Side-chain edits to a minibinder against a Cse3 family protein

The target was a CRISPR-associated protein of the Cse3 family from Gammaproteobacteria, or possibly one domain of it. The site lay mostly on beta strands, with hydrophobic side chains bordered by charged residues and polar loops.

Target sequence: MMYISMVALSVIDTYEQHQAIWELFPNSSERKRDHLFRVENINTSGQVMVLLQSASEPQSNVKATVLQSKLFDPQISQGEYYKFKLLANPTKCLSQGKKVIEIKDENEQIQWLQRKLRGANVTVTALESVLVKSRKSFTSRFVCFEGILQVDKPDQIYSVLVMGIGRKKHAGAGLLSLAKAS

Starting binder, 69 residues: MSDEEGYDPEIIAALKALIDELAERAGYEFTPKERRAALFLLYFMHNLGFDPRIVAKAVIEMGQAARRR

This is the structural model for those sequences.
């Protein structure tokens, strides 16, 4: 059983966002991440709107206000169509070594997504690169994918929905969101 | 393929009317990218039983605050 929440953060730097998100769970005694999030608006200063998916119920603090929170138990059925959104950090390993690099080519990014969502037939209808920079960190290439997926193996899709997809989850990547398509 | 493919037509039309009305009253103009992002969020939250007006007002207020700086 999970929670899905809308949260307003008063910080925009990815490191500070990470800290503010963790502070929503003051009763956690372990440093294991049981949440995923995505910044839902473009904001160069001031507050940001965050969609938060978590194992525990978040609690507002001085840096982060929980606007709404509900229990979340998504039902995923074989053969059904879902509109999806995912902000992710696609990467590949160079064959000559263990070097991991970000994928810049859009076709390769779509292929990466299809590999991550093997339990579904994915059609990407919108794709946008988002460069994310923290005050003292390197710039990361996030890619926002939107489209339609038809579920083939519900257990595989449920697993990635809970666990998240790809790298940079601490910086707001990896949250897969599904809405039943018409 | 359109980026609006898959939305329930009646629901997405109502959400578009909602955000356009609230934006006009607030004097806020969405960019095309902001509007697309807001619509997906509202659709997702609506399907989960959230009140889309609360989310829409918050998105507009945050956009207004960001642009004042």
């Amino acid at each position: 059983m999970m929670y899905i929440s809308m949260v307003a953060l008063s910080v925009i730097d990815t490191y500070e966002q990470h800290q503010a998100i963790w502070e929503l769970f003051p009763n956690s005694s372990e440093r294991k991440r049981d949440h995923l999030f995505r910044v839902e608006n473009i904001n160069t200063s001031g507050q940001v709107m965050v969609l938060l998916q978590s194992a525990s119920e978040p609690q507002s603090n001085v840096k982060a206000t929980v606007l709404q929170s509900k229990l979340f138990d998504p039902q995923i059925s074989q053969g059904e169509y879902y509109k999806f959104k995912l902000l992710a950090n696609p990467t590949k390993c160079l064959s000559q070594g263990k070097k991991v690099i970000e994928i810049k080519d859009e076709n390769e990014q779509i292929q990466w997504l299809q590999r991550k969502l093997r339990g579904a037939n994915v059609t990407v209808t919108a794709l946008e690169s988002v460069l994310v920079k923290s005050r003292k960190s390197f710039t990361s290439r996030f890619v926002c994918f939107e489209g339609i997926l038809q579920v083939d193996k519900p257990d595989q899709i449920y697993s990635v929905l809970v666990m998240g997809i790809g790298r940079k989850k601490h910086a707001g990547a990896g949250l897969l969101s599904l809405a039943k398509a018409s | 393929m359109s980026d609006e493919e898959g939305y329930d037509p009646e629901i997405i039309a109502a959400l578009k009317a909602l955000i356009d009305e609230l934006a006009e009253r607030a004097g806020y103009e969405f960019t095309p990218k902001e509007r697309r992002a807001a619509l997906f969020l509202l659709y997702f939250m609506h399907n989960l039983g959230f009140d889309p007006r609360i989310v829409a007002k918050a998105v507009i207020e945050m956009g207004q605050a960001a642009r004042r700086r």

In the starting design, the binder's second helix lay across target Ile4, Met6, Leu51 and the strand from Lys83 to Lys85. Its N-terminal loop ran beside target Lys83 and Ser182, and its third helix reached target Gln47 to Met49. All structures and outcomes reported here were computed by a model, and although plausible, they remain untested by experiment. Each design was made by editing the binder that was the running best at the time.

1. G6V/F40Q ranked lower than the starting design. In the second helix, binder Phe40 had rested against target Lys83, Phe84, Lys85 and Ser177, whereas glutamine found no lasting partner. Binder Val6 touched target Lys83 and Ile148 but lacked the glycine's backbone hydrogen bond to target Ser182. The pose shifted, and binder Asp3 and Glu5 lost their backbone bonds to target Lys83. Either edit could have been responsible.

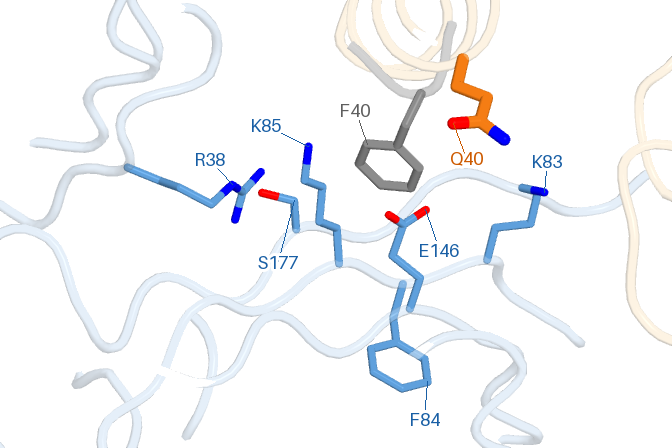
F40Q near target Lys83, Phe84, Lys85 and Ser177, with the old side chain in gray, the new one in orange and target residues in blue. Only one of the repeated predictions is pictured each time, with dashes for its possible hydrogen bonds; the text counts only contacts that most of the models share.

2. D51L/A66Q scored far below the starting design. Binder Leu51, in a loop, gained a backbone hydrogen bond to target Gln68. In the third helix, Ala66 had sat against target Asn43, while the longer glutamine only grazed target Thr44. Binder Asp3 lost its bond to target Lys83, and binder Lys33 its packing with target Glu128. These changes did not clearly account for so large a drop.

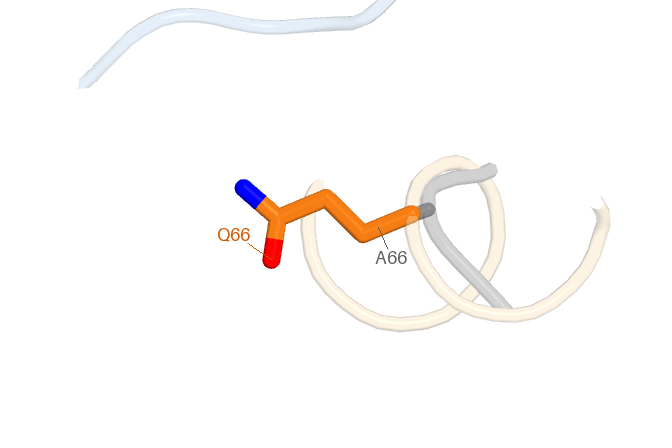
A66Q, with the old binder laid onto the new pose and no target residue near enough to be drawn.

3. With G6Y/M62R, computed binding went down. Binder Tyr6 kept the backbone bond to target Ser182 and added contact with target Lys83, Ile148 and Ala181, but neighboring binder Glu5 lost its hold on Lys83 and Ile148. In the third helix, Arg62 still lay against target Val48 and Met49, as methionine had, and bonded to the backbone of target Gln47 and Val48. The added bonds may not have repaid a disturbed loop or a charge placed beside nonpolar residues.

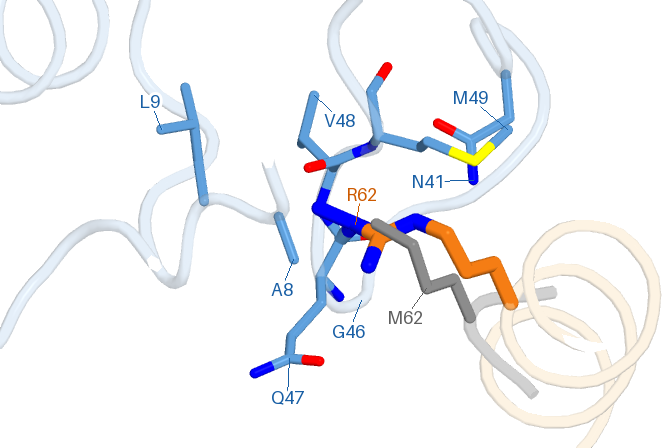
M62R beside target Ala8, Gln47, Val48 and Met49.

4. M45F/N47E was predicted to bind worse, leaving the starting design as the running best. Binder Phe45 extended the methionine's contact with target Met6 to Glu40 and Leu51. Binder Glu47 settled against target Ala179, which asparagine had only brushed. Although the second helix touched more of the target, the N-terminal loop gave up contacts with target Thr125, Lys83 and Ile148, which may have outweighed the gain.

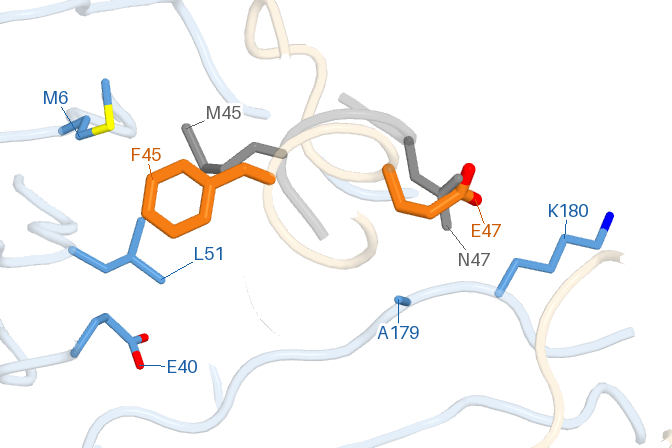
M45F/N47E with target Met6, Glu40, Leu51, Ala179 and Lys180.

5. L48N/I54L ranked far higher and became the running best. Late in the second helix, binder Leu48 had touched target Ile4 and Phe72, and asparagine kept only Phe72. Binder Leu54 made less contact with target Gln68 than isoleucine had. The gains appeared at unedited positions: binder Phe44 reached target Phe72, and binder Asn47 met target Ala179 and bonded to the backbone of target Lys180. The pair may have let the second helix seat more closely, although neither edit was tested alone. Both were carried forward.

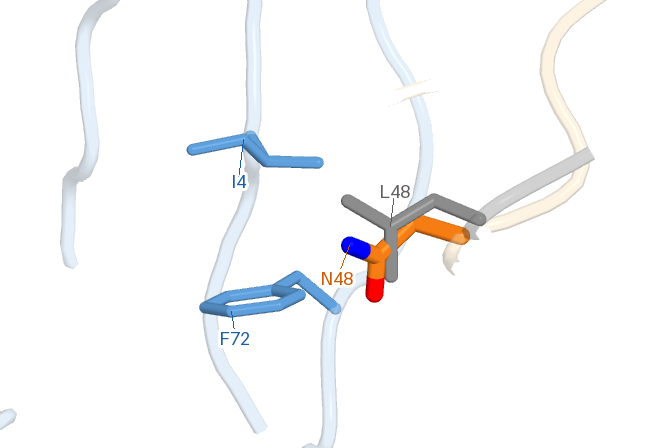
L48N next to target Ile4 and Phe72.

6. L41R/A58L scored far below the new running best. Binder Leu41 had lain against target Glu40. Arginine added a salt bridge to that residue but also brought its positive charge close to target Lys85. Binder Leu58 pressed against target Met6 and Met49, where alanine had scarcely reached the surface. The pose moved and binder Asn47 lost its recently gained contacts, suggesting charge repulsion, crowding or both.

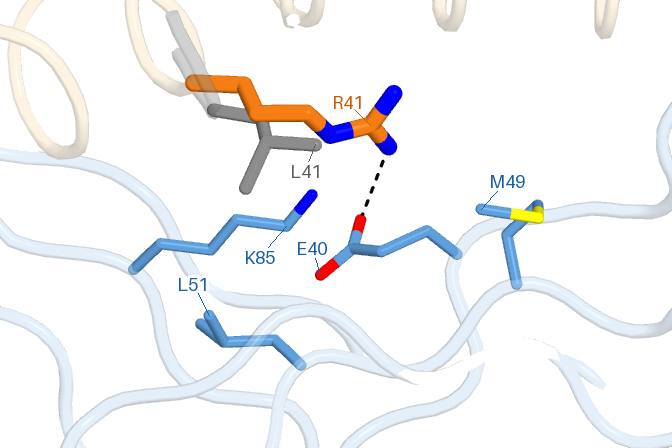
L41R among target Glu40, Met49, Leu51 and Lys85.

7. For G6K/A58F, computed binding went down sharply. Binder Lys6 exchanged the glycine's backbone bond to target Ser182 for contact with target Ile148, and binder Asp3 and Glu5 both let go of target Lys83. Binder Phe58 firmed up the alanine's faint contact with target Met6 and Leu67. Designs with valine, tyrosine or lysine at position 6 all lost the Glu5 backbone bond, suggesting that glycine's small size or flexibility suited this loop.

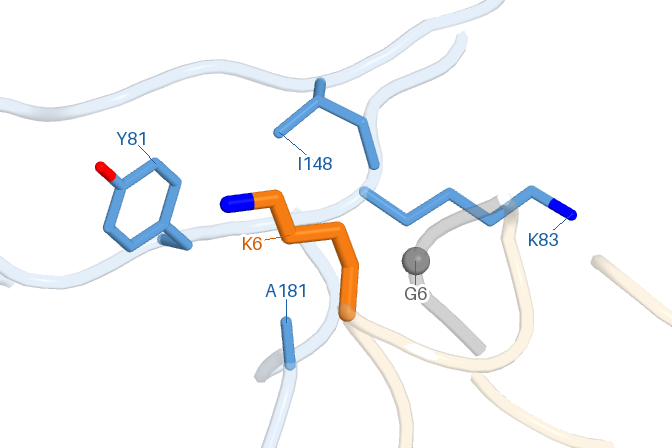
G6K near target Tyr81, Lys83, Ile148 and Ala181.

8. E5Y/L41R ranked far lower than the running best. Binder Tyr5 preserved the glutamate's backbone bond to target Lys83 and its contact with target Ile148. Binder Arg41 again paired with target Glu40 while approaching target Lys85, and again the pose shifted. Binder Phe40 parted from target Ser177, and binder Phe44 from target Phe72. Two large drops with different companion edits cast suspicion on the arginine, without isolating it.

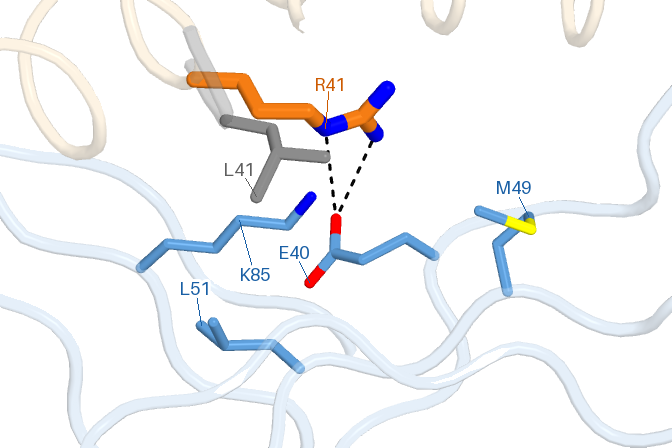
L41R with target Glu40 and Lys85, alongside Met49 and Leu51.

9. R36L/F40Y was predicted to bind far worse. Binder Tyr40 stayed against target Lys83, Phe84 and Lys85 and added hydrogen bonds to the backbone of target Lys85 and Ser177. Binder Arg36 had been at the edge of contact with target Glu128, while leucine had no consistent partner. Binder Asn47 also lost its bond to target Lys180. Burying a hydroxyl or removing a positive charge near an acidic residue could have been costly, but the contacts did not settle the matter.

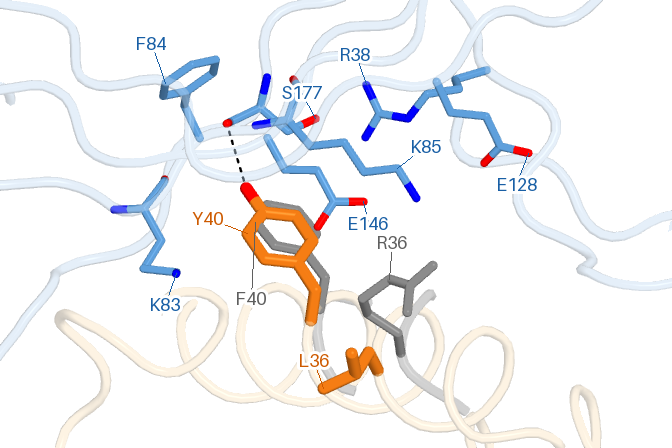
R36L/F40Y with target Lys83, Phe84, Lys85, Glu128, Glu146 and Ser177.

10. Y7W/A66M scored below the running best. Binder Trp7 retained the tyrosine's contact with target Lys83 and added a backbone bond to target Ser182. Binder Met66 kept the backbone bond that alanine made to target Ser45 and spread over target Asn41, Thr44, Ser45 and Gln47, while binder Glu5 slipped off target Ile148. The polar target loop perhaps offered little reward for a long hydrophobic side chain.

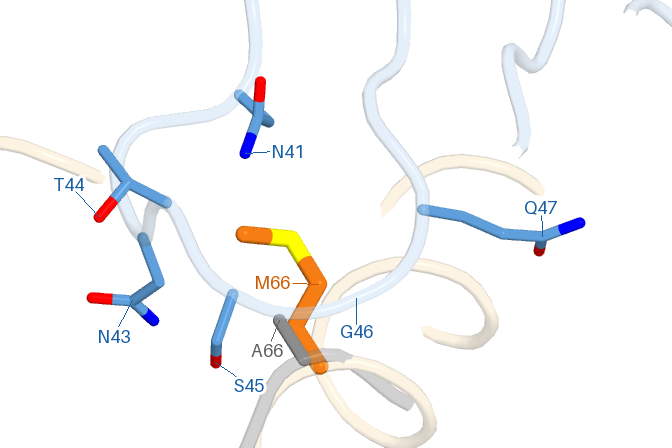
A66M against target Asn41, Thr44, Ser45 and Gln47.

11. F40Q/M62T sent computed binding far down. This time binder Gln40 hydrogen-bonded to target Lys85 and Glu146, but it covered much less than the ring had. Binder Thr62 engaged target Asn43 and Gln47, giving up the methionine's contacts with target Ala8, Val48 and Met49. Binder Phe44 moved onto the strand that Phe40 had covered and left target Ile4, Leu51 and Phe72. The new polar bonds appeared to be a poor exchange for hydrophobic packing.

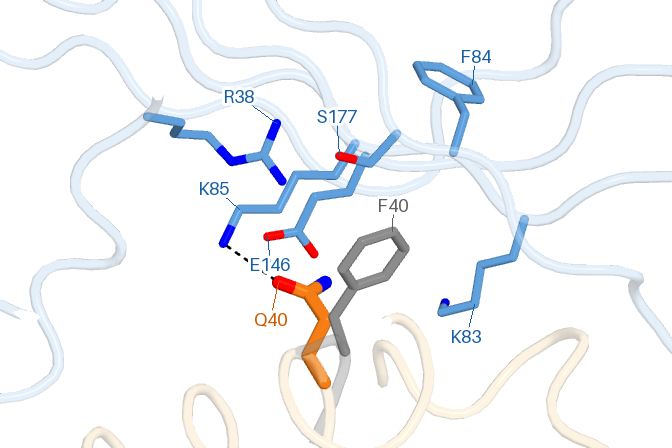
F40Q beside target Lys83, Phe84, Lys85 and Glu146.

12. D8I/F50W ranked about level with the running best and was not carried forward. Binder Ile8 made fuller contact with target Ser182 than aspartate had. In the loop after the second helix, Trp50 kept the phenylalanine's contacts with target Ile4, Gln68 and Lys70, and traded target Ser69 for Ser5 and Met6. Both loop positions seemed to tolerate these bulky hydrophobic side chains, with no net benefit.

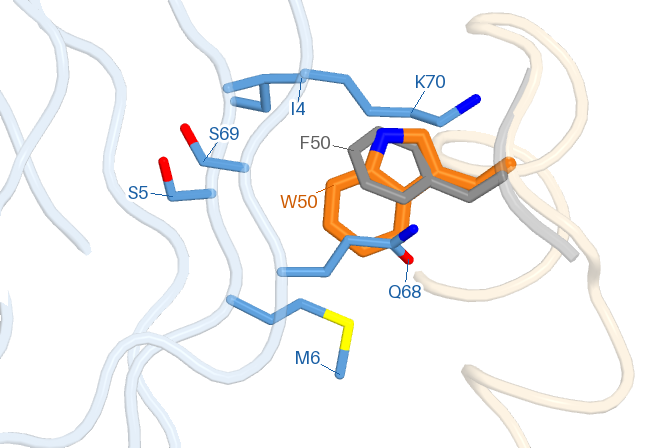
F50W near target Ile4, Ser5, Met6, Gln68 and Lys70.

13. E5Y/V55N was predicted to bind worse. Binder Tyr5 held the glutamate's contacts and added target Thr125, but binder Asp3 lost its bond to target Lys83, as in design 8. In the third helix, Asn55 stayed against target Met6, as valine had, and bonded to target Gln68, while binder Val59 came away from target Met49. A polar amide may have fitted poorly beside these methionines, though the loop edit could also have contributed.

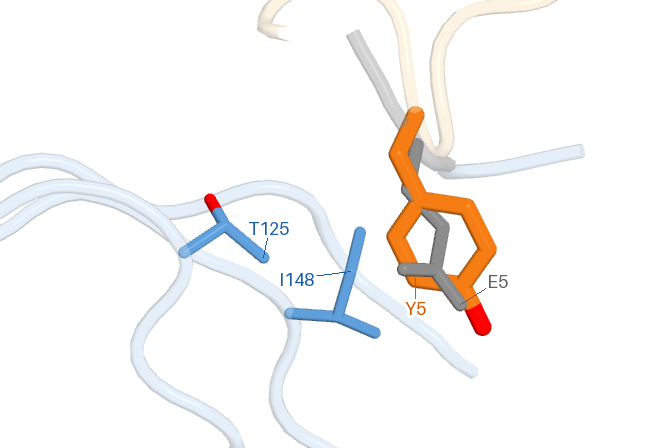
E5Y with target Thr125 and Ile148.

14. F50L/R69Q scored above the running best and replaced it. The smaller binder Leu50 kept contact with target Gln68 and Lys70 and released target Ile4 and Ser69. At the binder's C terminus, Gln69 touched target Ser45 just as arginine had. Elsewhere, binder Asp51 gained a backbone bond to target Gln68, binder Leu41 regained target Met6, and binder Val55 reached target Met49. Less bulk in the loop may have let its neighbors settle, but the share due to each edit was unknown. Both were carried forward.

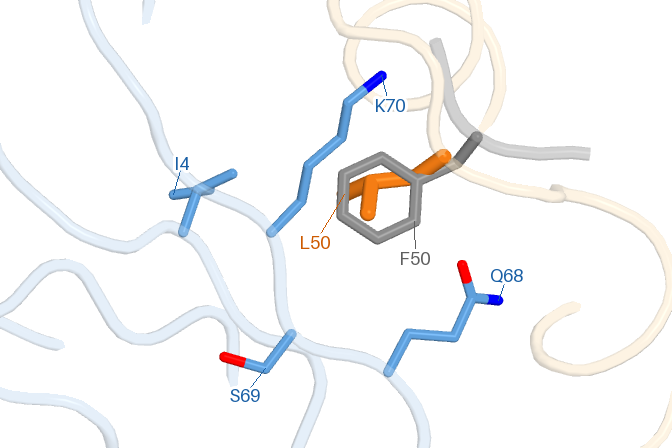
F50L beside target Ile4, Gln68, Ser69 and Lys70.

15. F44Y/P52L ranked lower than this running best. Binder Tyr44 retained the phenylalanine's contacts with target Ile4, Leu51, Ser177 and Leu178 but lost Phe72. Binder position 52, in the third helix, had no stable contact as either proline or leucine. Farther along that helix, Met62 withdrew from target Ala8, Val48 and Met49. A hydroxyl in a largely nonpolar patch, or a helix repositioned by the loss of proline, could explain the decline.

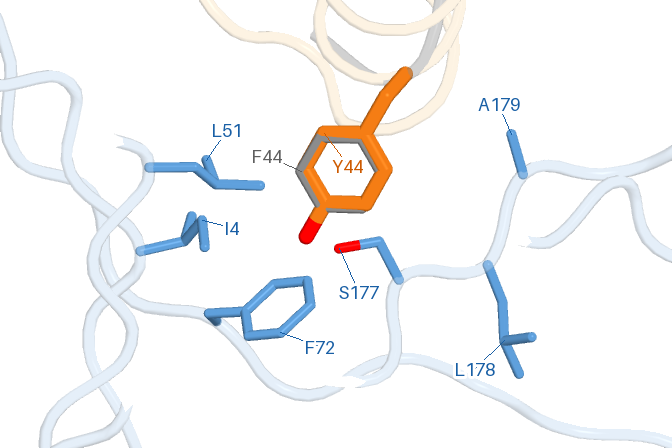
F44Y among target Ile4, Leu51, Phe72, Ser177 and Leu178.

16. With F44A/M62V, computed binding went down steeply. The binder could not be placed reliably, so no new contacts could be assigned. In the running best, binder Phe44 had spanned target Ile4, Leu51, Phe72, Ser177 and Leu178, and binder Met62 had reached target Ala8, Gln47, Val48 and Met49. Alanine and valine are nonpolar too, but one or both were probably too short to fill these places.

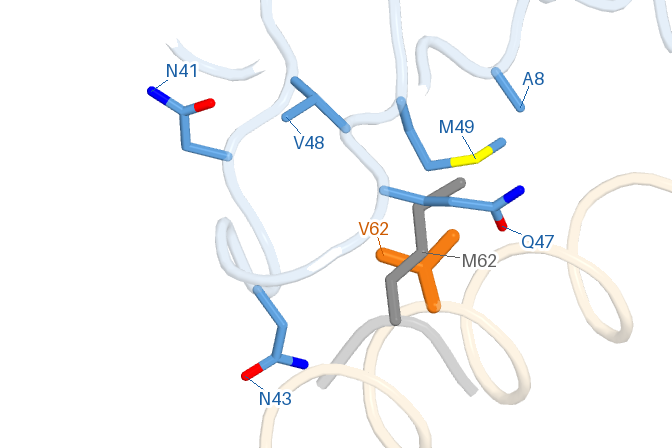
M62V with target Ala8, Gln47, Val48 and Met49.

17. F44Q/M62H scored far below the running best. Again no dependable pose emerged. These side chains retained more bulk than alanine and valine, but they put polar groups where binder Phe44 and Met62 had covered largely hydrophobic surface. Together with design 16, this suggested that the pair needed both reach and nonpolar character, although neither design separated the two positions.

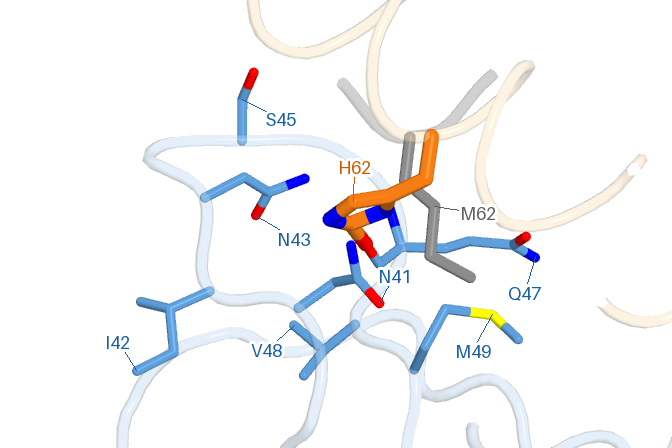
M62H near target Asn41, Asn43, Gln47, Val48 and Met49.

The best design overall was design 14, which carried L48N/F50L/I54L/R69Q. It was predicted to bind far better than the starting design, and its interface was modelled with confidence.

Final binder: MSDEEGYDPEIIAALKALIDELAERAGYEFTPKERRAALFLLYFMHNNGLDPRLVAKAVIEMGQAARRQ

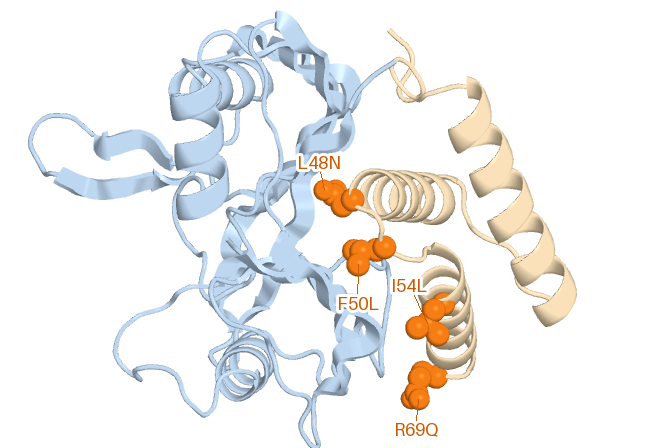
The final complex, with the target in pale blue, the binder in pale orange and the side chains that differ from the start as orange spheres.

Overall, the predictions favored a binder anchored by hydrophobic side chains on two helices. Binder Phe40 lay along target Lys83 to Lys85, binder Phe44 covered target Ile4, Leu51, Phe72 and Leu178, and binder Met62 reached target Ala8, Val48 and Met49. Every design that replaced one of these ranked lower, even with tyrosine for phenylalanine, although edits always came in pairs. Medium-sized nonpolar residues at binder positions 41, 45, 55 and 59 completed the cover over target Met6 and Met49.

Around this core, the predictions favored modest side chains and backbone hydrogen bonds. Binder Gly6 accompanied a loop bonded to target Lys83 and Ser182, binder Tyr43 and Asn47 bonded to the backbone of target Lys180, and binder Lys33 and Arg36 supplied positive charge opposite target Glu128. Asn48 with Leu54, and Leu50 with Gln69, were the preferred binder pairs, and in both cases the edited residues touched less of the target while their neighbors touched more. The predictions went against designs with short or polar residues at the anchors, arginine at position 41 beside target Lys85, or added bulk at positions 6, 58 and 66, even when those edits made new contacts.